Substitutions in a minibinder against 2-hydroxy-3-oxopropionate reductase

The target is 2-hydroxy-3-oxopropionate reductase from Alphaproteobacteria.

Target sequence: MDAPVSGGEAGAVNGVLTIMIGGKPEAYETITPVIDCYAKMHKLMGPCGAGQKTKMVNQIAIAGLVQGLSEAINFAQHAGLNAEDVIEVISKGAAQSWQMENRYKTMINGEFDFGFAVNWMRKDLTICFEEADRNGAALPVARLVDGFYEEVQALGGERWDTSSLIEVVRSNSKK

Starting binder sequence: MTARERLLAAARRYQAVLESPDGDDDDVESFEEGMLELLNLVADGTSFEDAMDAVSHYPMFNFN

A model of the two together, with the target as the first chain:
Amino acid sequence: MDAPVSGGEAGAVNGVLTIMIGGKPEAYETITPVIDCYAKMHKLMGPCGAGQKTKMVNQIAIAGLVQGLSEAINFAQHAGLNAEDVIEVISKGAAQSWQMENRYKTMINGEFDFGFAVNWMRKDLTICFEEADRNGAALPVARLVDGFYEEVQALGGERWDTSSLIEVVRSNSKK
Amino acid sequence: MTARERLLAAARRYQAVLESPDGDDDDVESFEEGMLELLNLVADGTSFEDAMDAVSHYPMFNFN
């Protein structure tokens, strides 16, 4: 059975996690008392491999959302706004995301020596593209964002957090 | 510490690594590998206590 743990979805206070499980129903029932010790939420997603596919969905969503946030923060600065003030306001509404709330200050300040490395994100996105090639799903935004992550690596950011996409947005912007 | 307490403590370590500017990718892998091994052992009939002991060699699951 597979049981990938999403770090991006693990934002539970007090160390609880969301666990996405693929496997046989009886195996899931057997492990439920163990998972209940540390998970806020868990779900059997299907047969073996369904947990990994659920993680692929998570990484695809994160790629697009972090790119959009990067462009939004950079735009606010180019428009002469205080980006921290802008994010503090819009984070109360429909644009809210965990990445916005937890990364906006470090993105504004150019701090990326932490978190989930660009190298690991690109590995995960490659797995997503291989699955999409097999199942026919279109991933135009994820493929574009993977290209931007390649540019982050070219800047020396292979170990930087995934929010470092903003550095590529900045490097492609006119001063 | 009971098996339940050790597992919750390991999960809290993992979350702290993810949220820390100083988080280490090796610690992320240690938790994910140890957790997968733990769940497969229990699914295959190993007791929770014995499975927790078996994964204590992973740094994120080591509490002395």

All structures here, and the effect attributed to each substitution, come from computer prediction rather than measurement.

Q: The starting binder is the first reference, the design to beat. Round 1 changes its aspartate 25 to glutamate and alanine 54 to arginine. Asp25, in helix 2, packs against and hydrogen-bonds to the target's Trp120 and forms a salt bridge with its Arg159; Ala54, in helix 3, has no stable contact. What happens?

A: Predicted affinity is about the same, so the reference stays. Glu25 still lies against the target's Trp120 but loses the hydrogen bond and pairs with its Lys123, while the binder's backbone gains hydrogen bonds to target Arg159 and Gly115. These changes may offset one another. Arg54 makes no lasting contact.

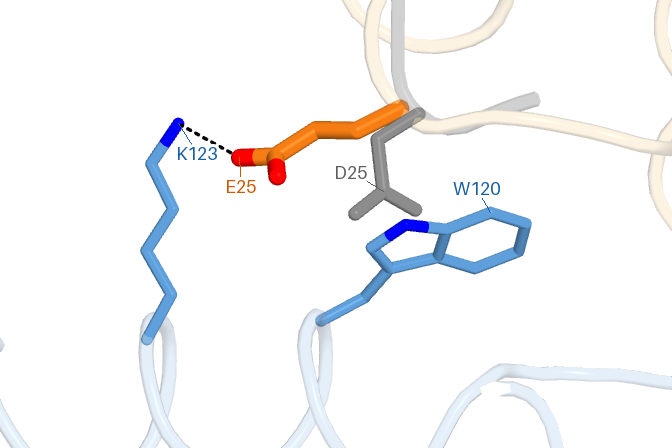
Aspartate 25 to glutamate near target Trp120 and Lys123, overlaid with the old side chain gray, the new one orange and target residues blue. Dashes in these pictures mark polar contacts in a single prediction; only those that persist from model to model count as bonds in the text.

Q: Round 2 changes leucine 7 to isoleucine, valine 17 to alanine and aspartate 25 to glutamate. In helix 1, Leu7 rests on the target's Val34, Cys37 and Tyr38, while Val17 has no regular partner; Asp25 meets target Trp120 and Arg159. How does the design fare?

A: It is expected to be a stronger binder and becomes the reference, with all three substitutions. Ile7 keeps the target's Cys37 and Tyr38, Ala17 grazes its Trp120, and Glu25 packs against that ring. The contacts do not explain the gain, and no single substitution can be credited.

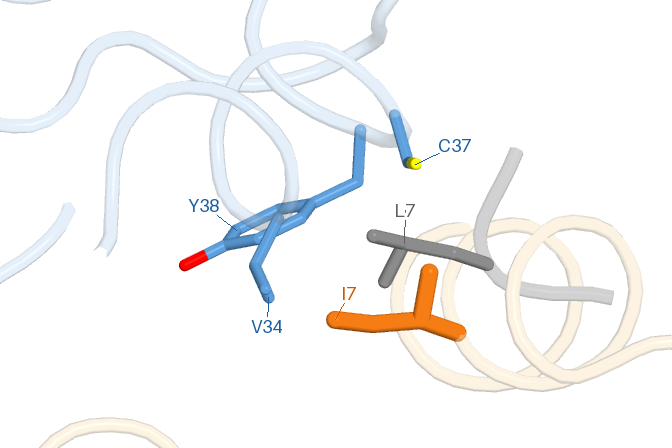
Leucine 7 to isoleucine, with target Val34, Cys37 and Tyr38.

Q: Binder Met35, in helix 2, leans on the target's Tyr38. What follows when round 3 changes methionine 35 to leucine?

A: Predicted affinity decreases, and methionine stays. Leu35 meets the same tyrosine, so its shorter, branched shape may simply fit less well.

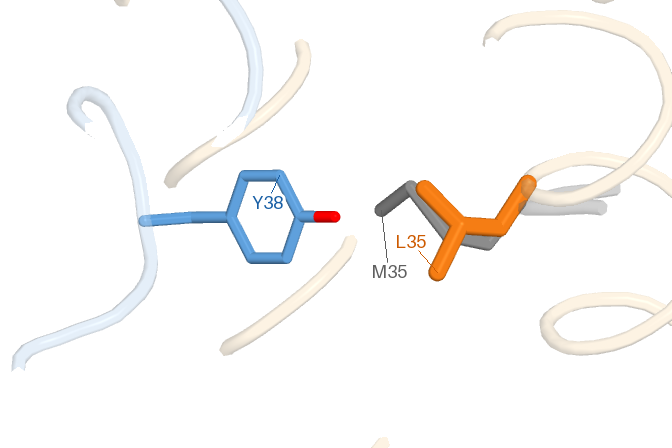
Methionine 35 to leucine beside target Tyr38.

Q: Round 4 changes isoleucine 7 to tyrosine, proline 21 to histidine and alanine 43 to isoleucine. Ile7 contacts target Cys37 and Tyr38, loop residue Pro21 contacts target Asp113, and Ala43 in helix 2 brushes target Met1, Ala27, Thr30 and Ile31. What is the effect?

A: The variant comes out far behind in the prediction and is dropped. It cannot be placed reliably on the target. Crowding by larger side chains is plausible, but any of the three could be responsible.

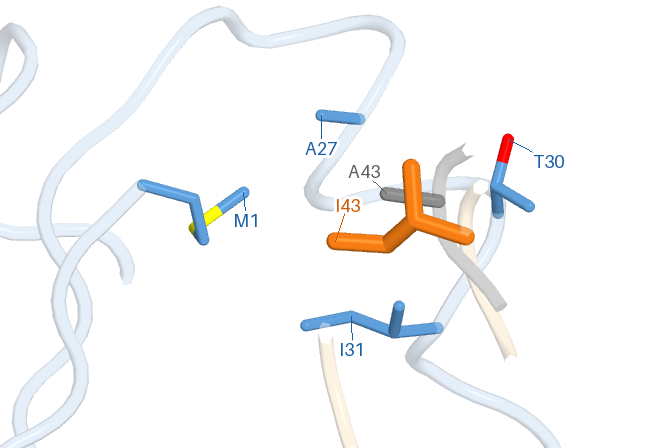
Alanine 43 to isoleucine, with target Met1, Ala27, Thr30 and Ile31.

Q: Round 5 changes glutamate 19 to aspartate in helix 1, where Glu19 lightly touches the target's Ala10, Phe114 and Gly115. Does the length of this acid matter?

A: Shortening it is predicted to be harmless but no improvement, so the reference stands. Asp19 grazes only target Ala10, and binder Phe31 gains contact with target Val5. The light contacts that disappear probably contribute little.

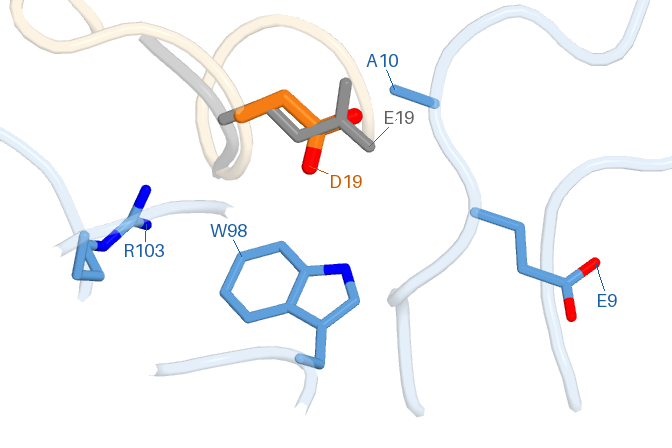
Glutamate 19 to aspartate, overlaid near target Glu9, Ala10, Trp98 and Arg103.

Q: Binder Leu39, in helix 2, sits against the target's Ile31, Val34 and Ile35. How does leucine 39 to methionine do in round 6?

A: It is predicted to be harmful and is not kept. Met39 retains target Ile31 but trades the other partners for target Ala3 and Tyr38, while binder Leu38 picks up target Val34. Branched leucine may fill this aliphatic patch better than flexible methionine.

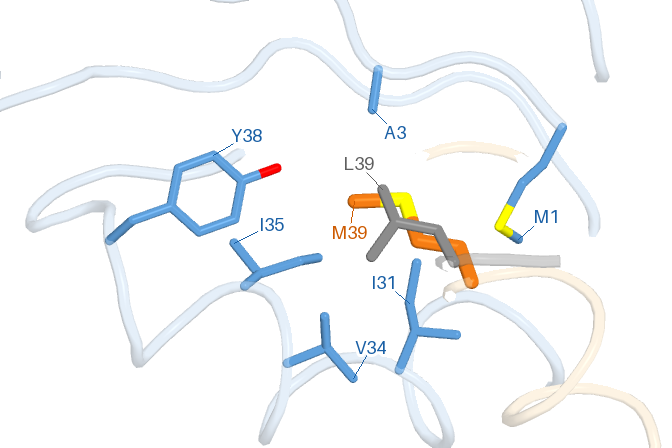
Leucine 39 to methionine, with target Met1, Ala3, Ile31, Val34, Ile35 and Tyr38.

Q: Round 7 changes arginine 4 to isoleucine in helix 1 and asparagine 40 to tryptophan in helix 2. Arg4 lies against the target's Cys37, and Asn40 just reaches its Met1. What do these more hydrophobic residues do?

A: The design is expected to be a weaker binder and is set aside. Both new residues keep the old partners, but binder Ile7 loses target Cys37. The added hydrophobic surface seems to buy no packing, though the two effects cannot be separated.

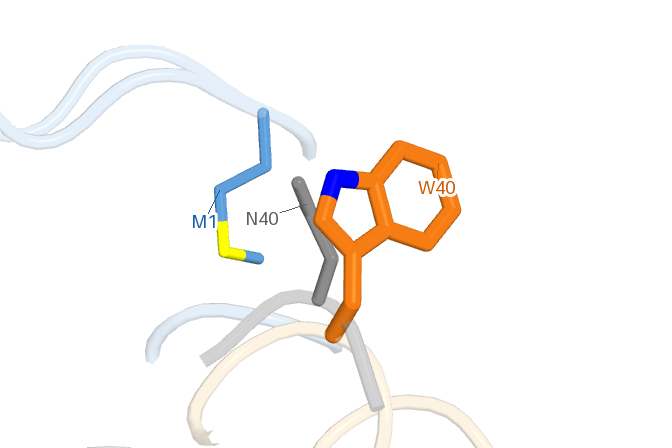
Asparagine 40 to tryptophan beside target Met1.

Q: Round 8 changes isoleucine 7 to tryptophan, leucine 18 to serine and glutamate 29 to tyrosine. Ile7 meets target Cys37 and Tyr38, Leu18 in helix 1 meets target Phe116 and Trp120, and Glu29 in helix 2 forms a salt bridge with target Lys123. What is the result?

A: Predicted affinity decreases sharply, and the reference is unchanged. No dependable bound arrangement emerges. Bulk at position 7, loss of a hydrophobic side chain and loss of a charge pair could each contribute.

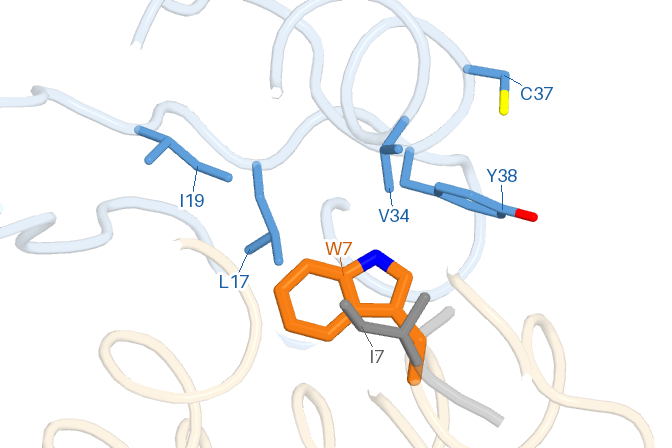
Isoleucine 7 to tryptophan, with target Leu17, Ile19, Val34, Cys37 and Tyr38.

Q: Round 9 changes methionine 35 to glutamine, at the binder position resting on the target's Tyr38. How does a polar side chain fare here?

A: It comes out ahead in the prediction and enters the reference. Gln35 preserves the packing and adds a hydrogen bond to the same tyrosine. Glutamine is close to methionine in reach, so its amide is the likely source of the gain.

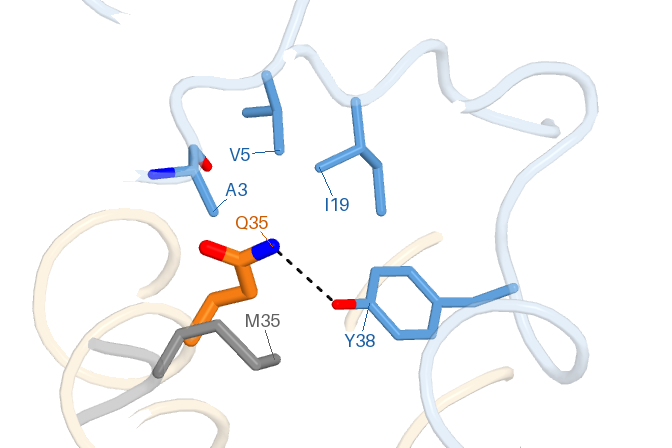
Methionine 35 to glutamine, with target Ala3, Val5, Ile19 and Tyr38.

Q: Binder Asp26, in helix 2, has no consistent contact with the target. What comes of aspartate 26 to alanine in round 10?

A: The prediction hardly moves, and aspartate is retained. Ala26 also lacks a partner, suggesting that this charge matters little to the interface.

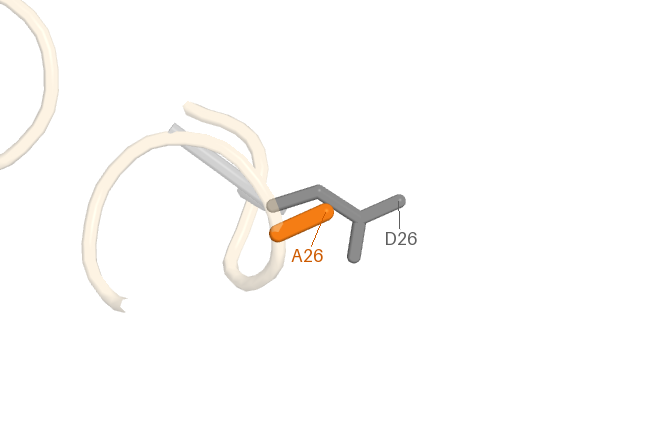
Aspartate 26 to alanine, overlaid with no target residue near enough to draw.

Q: Round 11 changes isoleucine 7 to tryptophan and arginine 12 to isoleucine, both in helix 1. Ile7 now rests on the target's Tyr38, and Arg12 skims its Asn14. How does the pair compare with the reference?

A: It is predicted to be very harmful and is discarded. The binder's placement is too uncertain to assign contacts. Every variant with a large aromatic at position 7 has fared badly, which suggests limited room, although each carries other substitutions too.

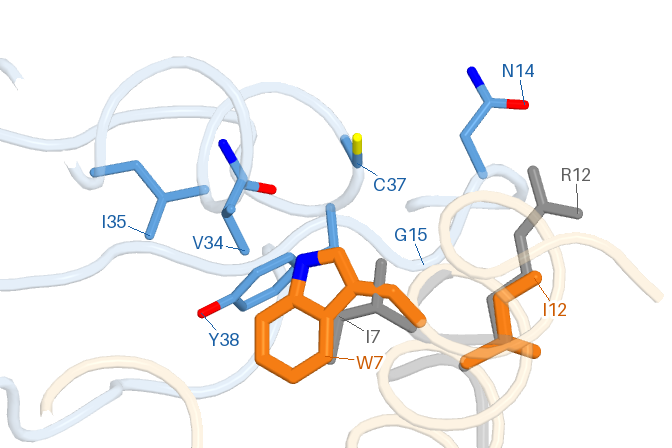
Arginine 12 to isoleucine and isoleucine 7 to tryptophan, laid onto the earlier pose with target Asn14, Gly15, Val34, Ile35, Cys37 and Tyr38.

Q: Round 12 changes alanine 54 to arginine on its own. Ala54 has no steady partner on the target. Does anything change?

A: Predicted affinity stays level, and the reference holds. As in round 1, Arg54 finds no partner, probably because it lies too far from the target.

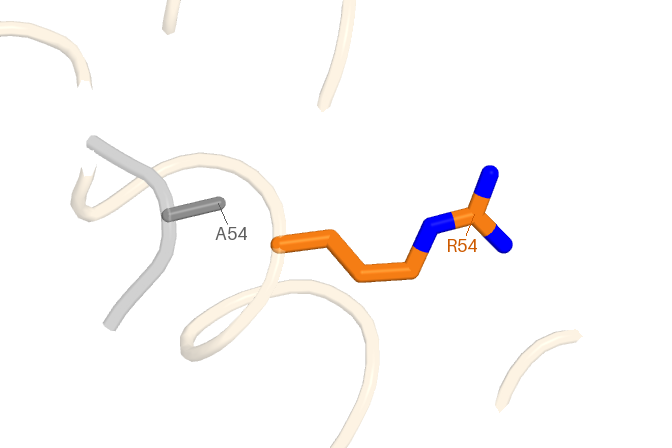
Alanine 54 to arginine, with no target residue close enough to show.

Q: Round 13 changes alanine 43 to glutamine. Ala43 makes glancing contact with the target's Met1, Ala27, Thr30 and Ile31. What does a longer side chain do?

A: It is predicted to be harmless, without earning a place in the reference. Gln43 settles against target Met1 and Ala27, so there appears to be room here but little reward for filling it.

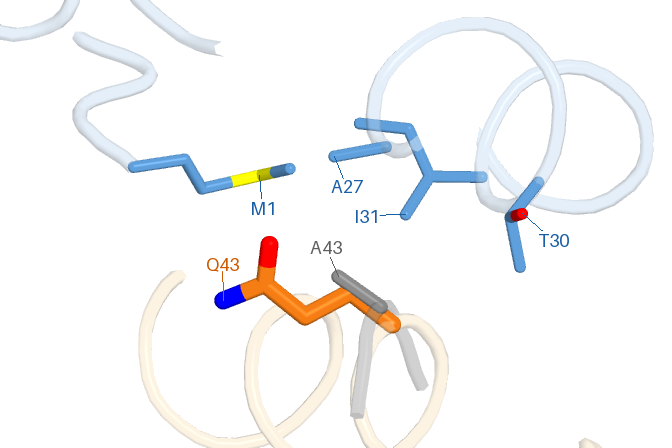
Alanine 43 to glutamine, with target Met1, Ala27, Thr30 and Ile31.

Q: Round 14 changes alanine 11 to phenylalanine, glutamate 32 to tryptophan and phenylalanine 48 to isoleucine, one in each helix. Ala11 fits against target Leu17 and Tyr38, Glu32 brushes target Val5, Lys55 and Phe116, and Phe48 covers target Val34 and Cys37. What happens?

A: The variant is expected to be a much weaker binder and is rejected. Phe11 keeps alanine's partners, Trp32 has no stable contact, and Ile48 retains only target Val34. The binder shifts: despite new contacts along helix 2, its Tyr14 loses target Val5 and Leu17, and its Phe31 also loses that leucine. A ring at position 11 may push these aromatics away, but that substitution is not tested alone.

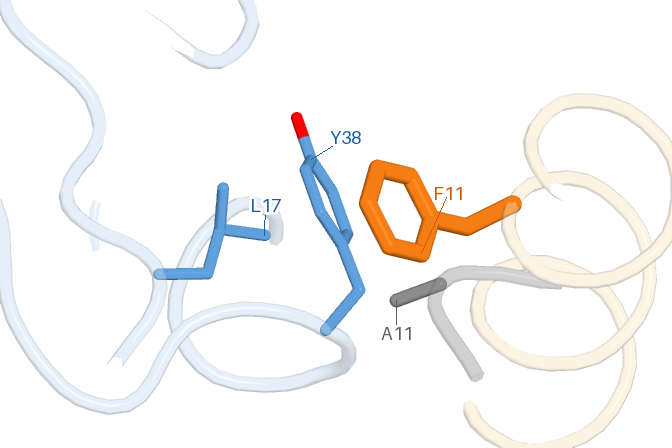
Alanine 11 to phenylalanine, with target Leu17 and Tyr38.

Q: Binder Asn40 now hydrogen-bonds to the backbone of the target's Met1. What is the effect of asparagine 40 to aspartate in round 15?

A: The two designs come out about even in the prediction, and asparagine stays. Asp40 only grazes target Met1, so the lost hydrogen bond seems to be worth little.

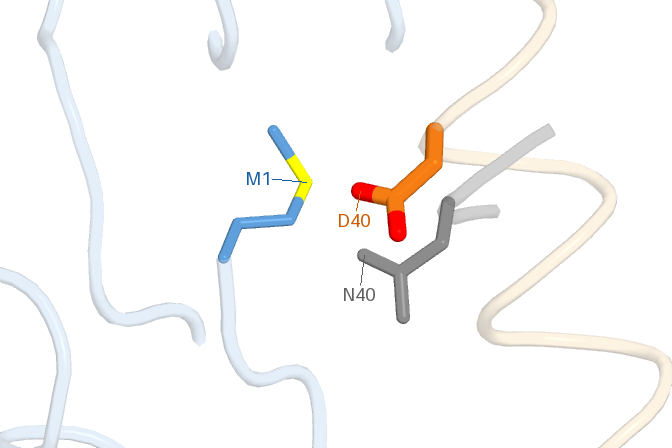
Asparagine 40 to aspartate beside target Met1.

Q: Round 16 changes proline 21 to glycine and glutamine 35 to histidine. Pro21 lightly touches target Asp113 and Phe114, while Gln35 packs against and hydrogen-bonds to target Tyr38. How does the design do?

A: Predicted affinity increases, and both substitutions join the reference. His35 keeps both interactions with target Tyr38, adds packing against target Val5 and Ile19, and hydrogen-bonds to the backbone of target Ala3. Binder Leu38 gains target Val34, while Gly21 keeps proline's faint contacts. A flat ring with polar nitrogens plausibly suits this mixed site, though a more flexible loop may also help.

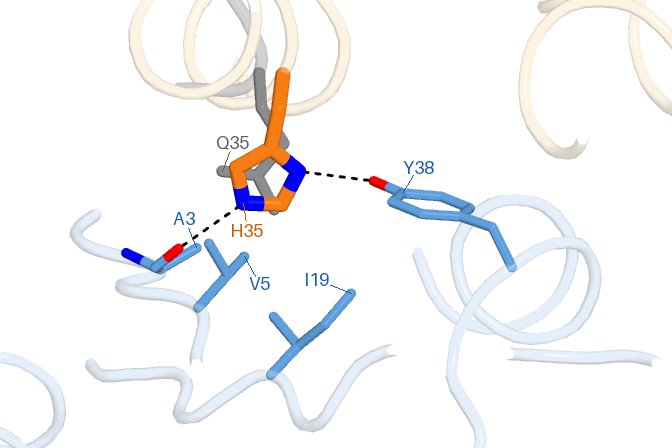
Glutamine 35 to histidine, with target Ala3, Val5, Ile19 and Tyr38.

Q: Round 17 changes tyrosine 14 to lysine in helix 1 and leucine 36 to methionine in helix 2. Tyr14 lies on the target's Val5 and Leu17, and Leu36 on its Asp2. What follows?

A: The pair falls far behind in the prediction and is not kept. Met36 still meets target Asp2, but Lys14 replaces the ring's packing with a hydrogen bond to the backbone of target Val5. Despite some gains elsewhere, binder Ala11 loses target Leu17 and Tyr38, and binder Gln15 loses target Gly7. Removing the aromatic ring is the likelier cause, though it is not isolated.

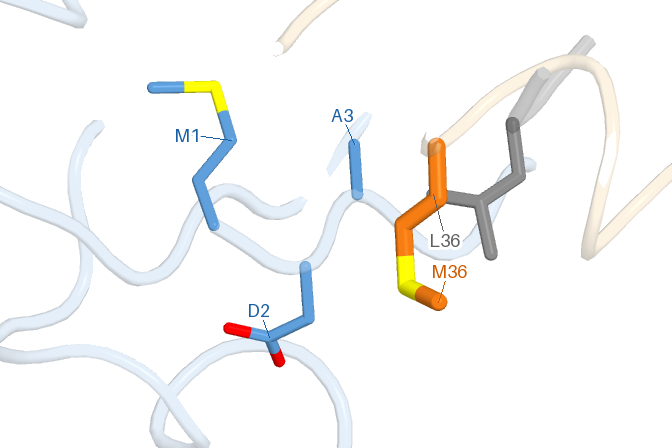
Leucine 36 to methionine, with target Met1, Asp2 and Ala3.

The best design overall is that of round 16, which is expected to be a far stronger binder than the start. It carries Ile7, Ala17, Gly21, Glu25 and His35.

Final binder sequence: MTARERILAAARRYQAALESGDGDEDDVESFEEGHLELLNLVADGTSFEDAMDAVSHYPMFNFN

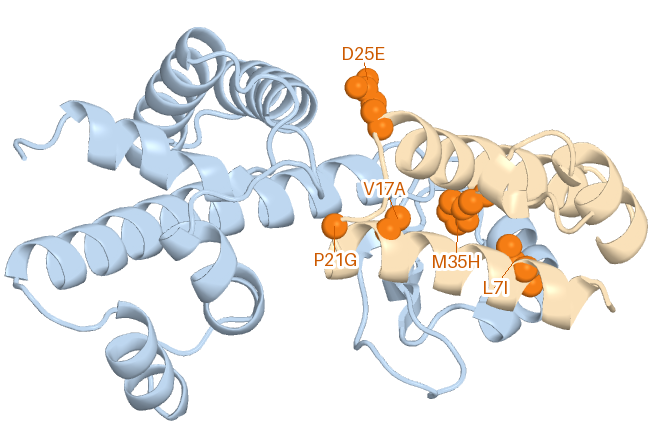
The final complex, with the target pale blue, the binder pale orange and side chains that differ from the start as orange spheres.

The predictions favor a binder that covers the target's hydrophobic surface around Val5, Leu17 and Tyr38. On the binder, that means a medium aliphatic residue at position 7, a small one at 11, and aromatics at 14 and 31. Position 35 does best with a side chain that both packs and hydrogen-bonds: glutamine is predicted to help alone, and histidine does better still when accompanied by Gly21.

Binder Leu38, Leu39, Val42 and Phe48 supply hydrophobic cover for the target helix bearing Ile31, Val34, Ile35 and Cys37, with leucine favored over methionine at 39. Elsewhere, binder Glu25 and Val28 lie against target Trp120, and the acid pairs with target Arg159. The substitutions tried singly at binder positions 19, 26, 40, 43 and 54 make little predicted difference.

The predictions argue against leucine at binder position 35. With less certainty, because the substitutions come in groups, they also argue against large aromatics at 7 or 11 and against replacing the binder's Tyr14 or Leu18 with a charged or small polar residue.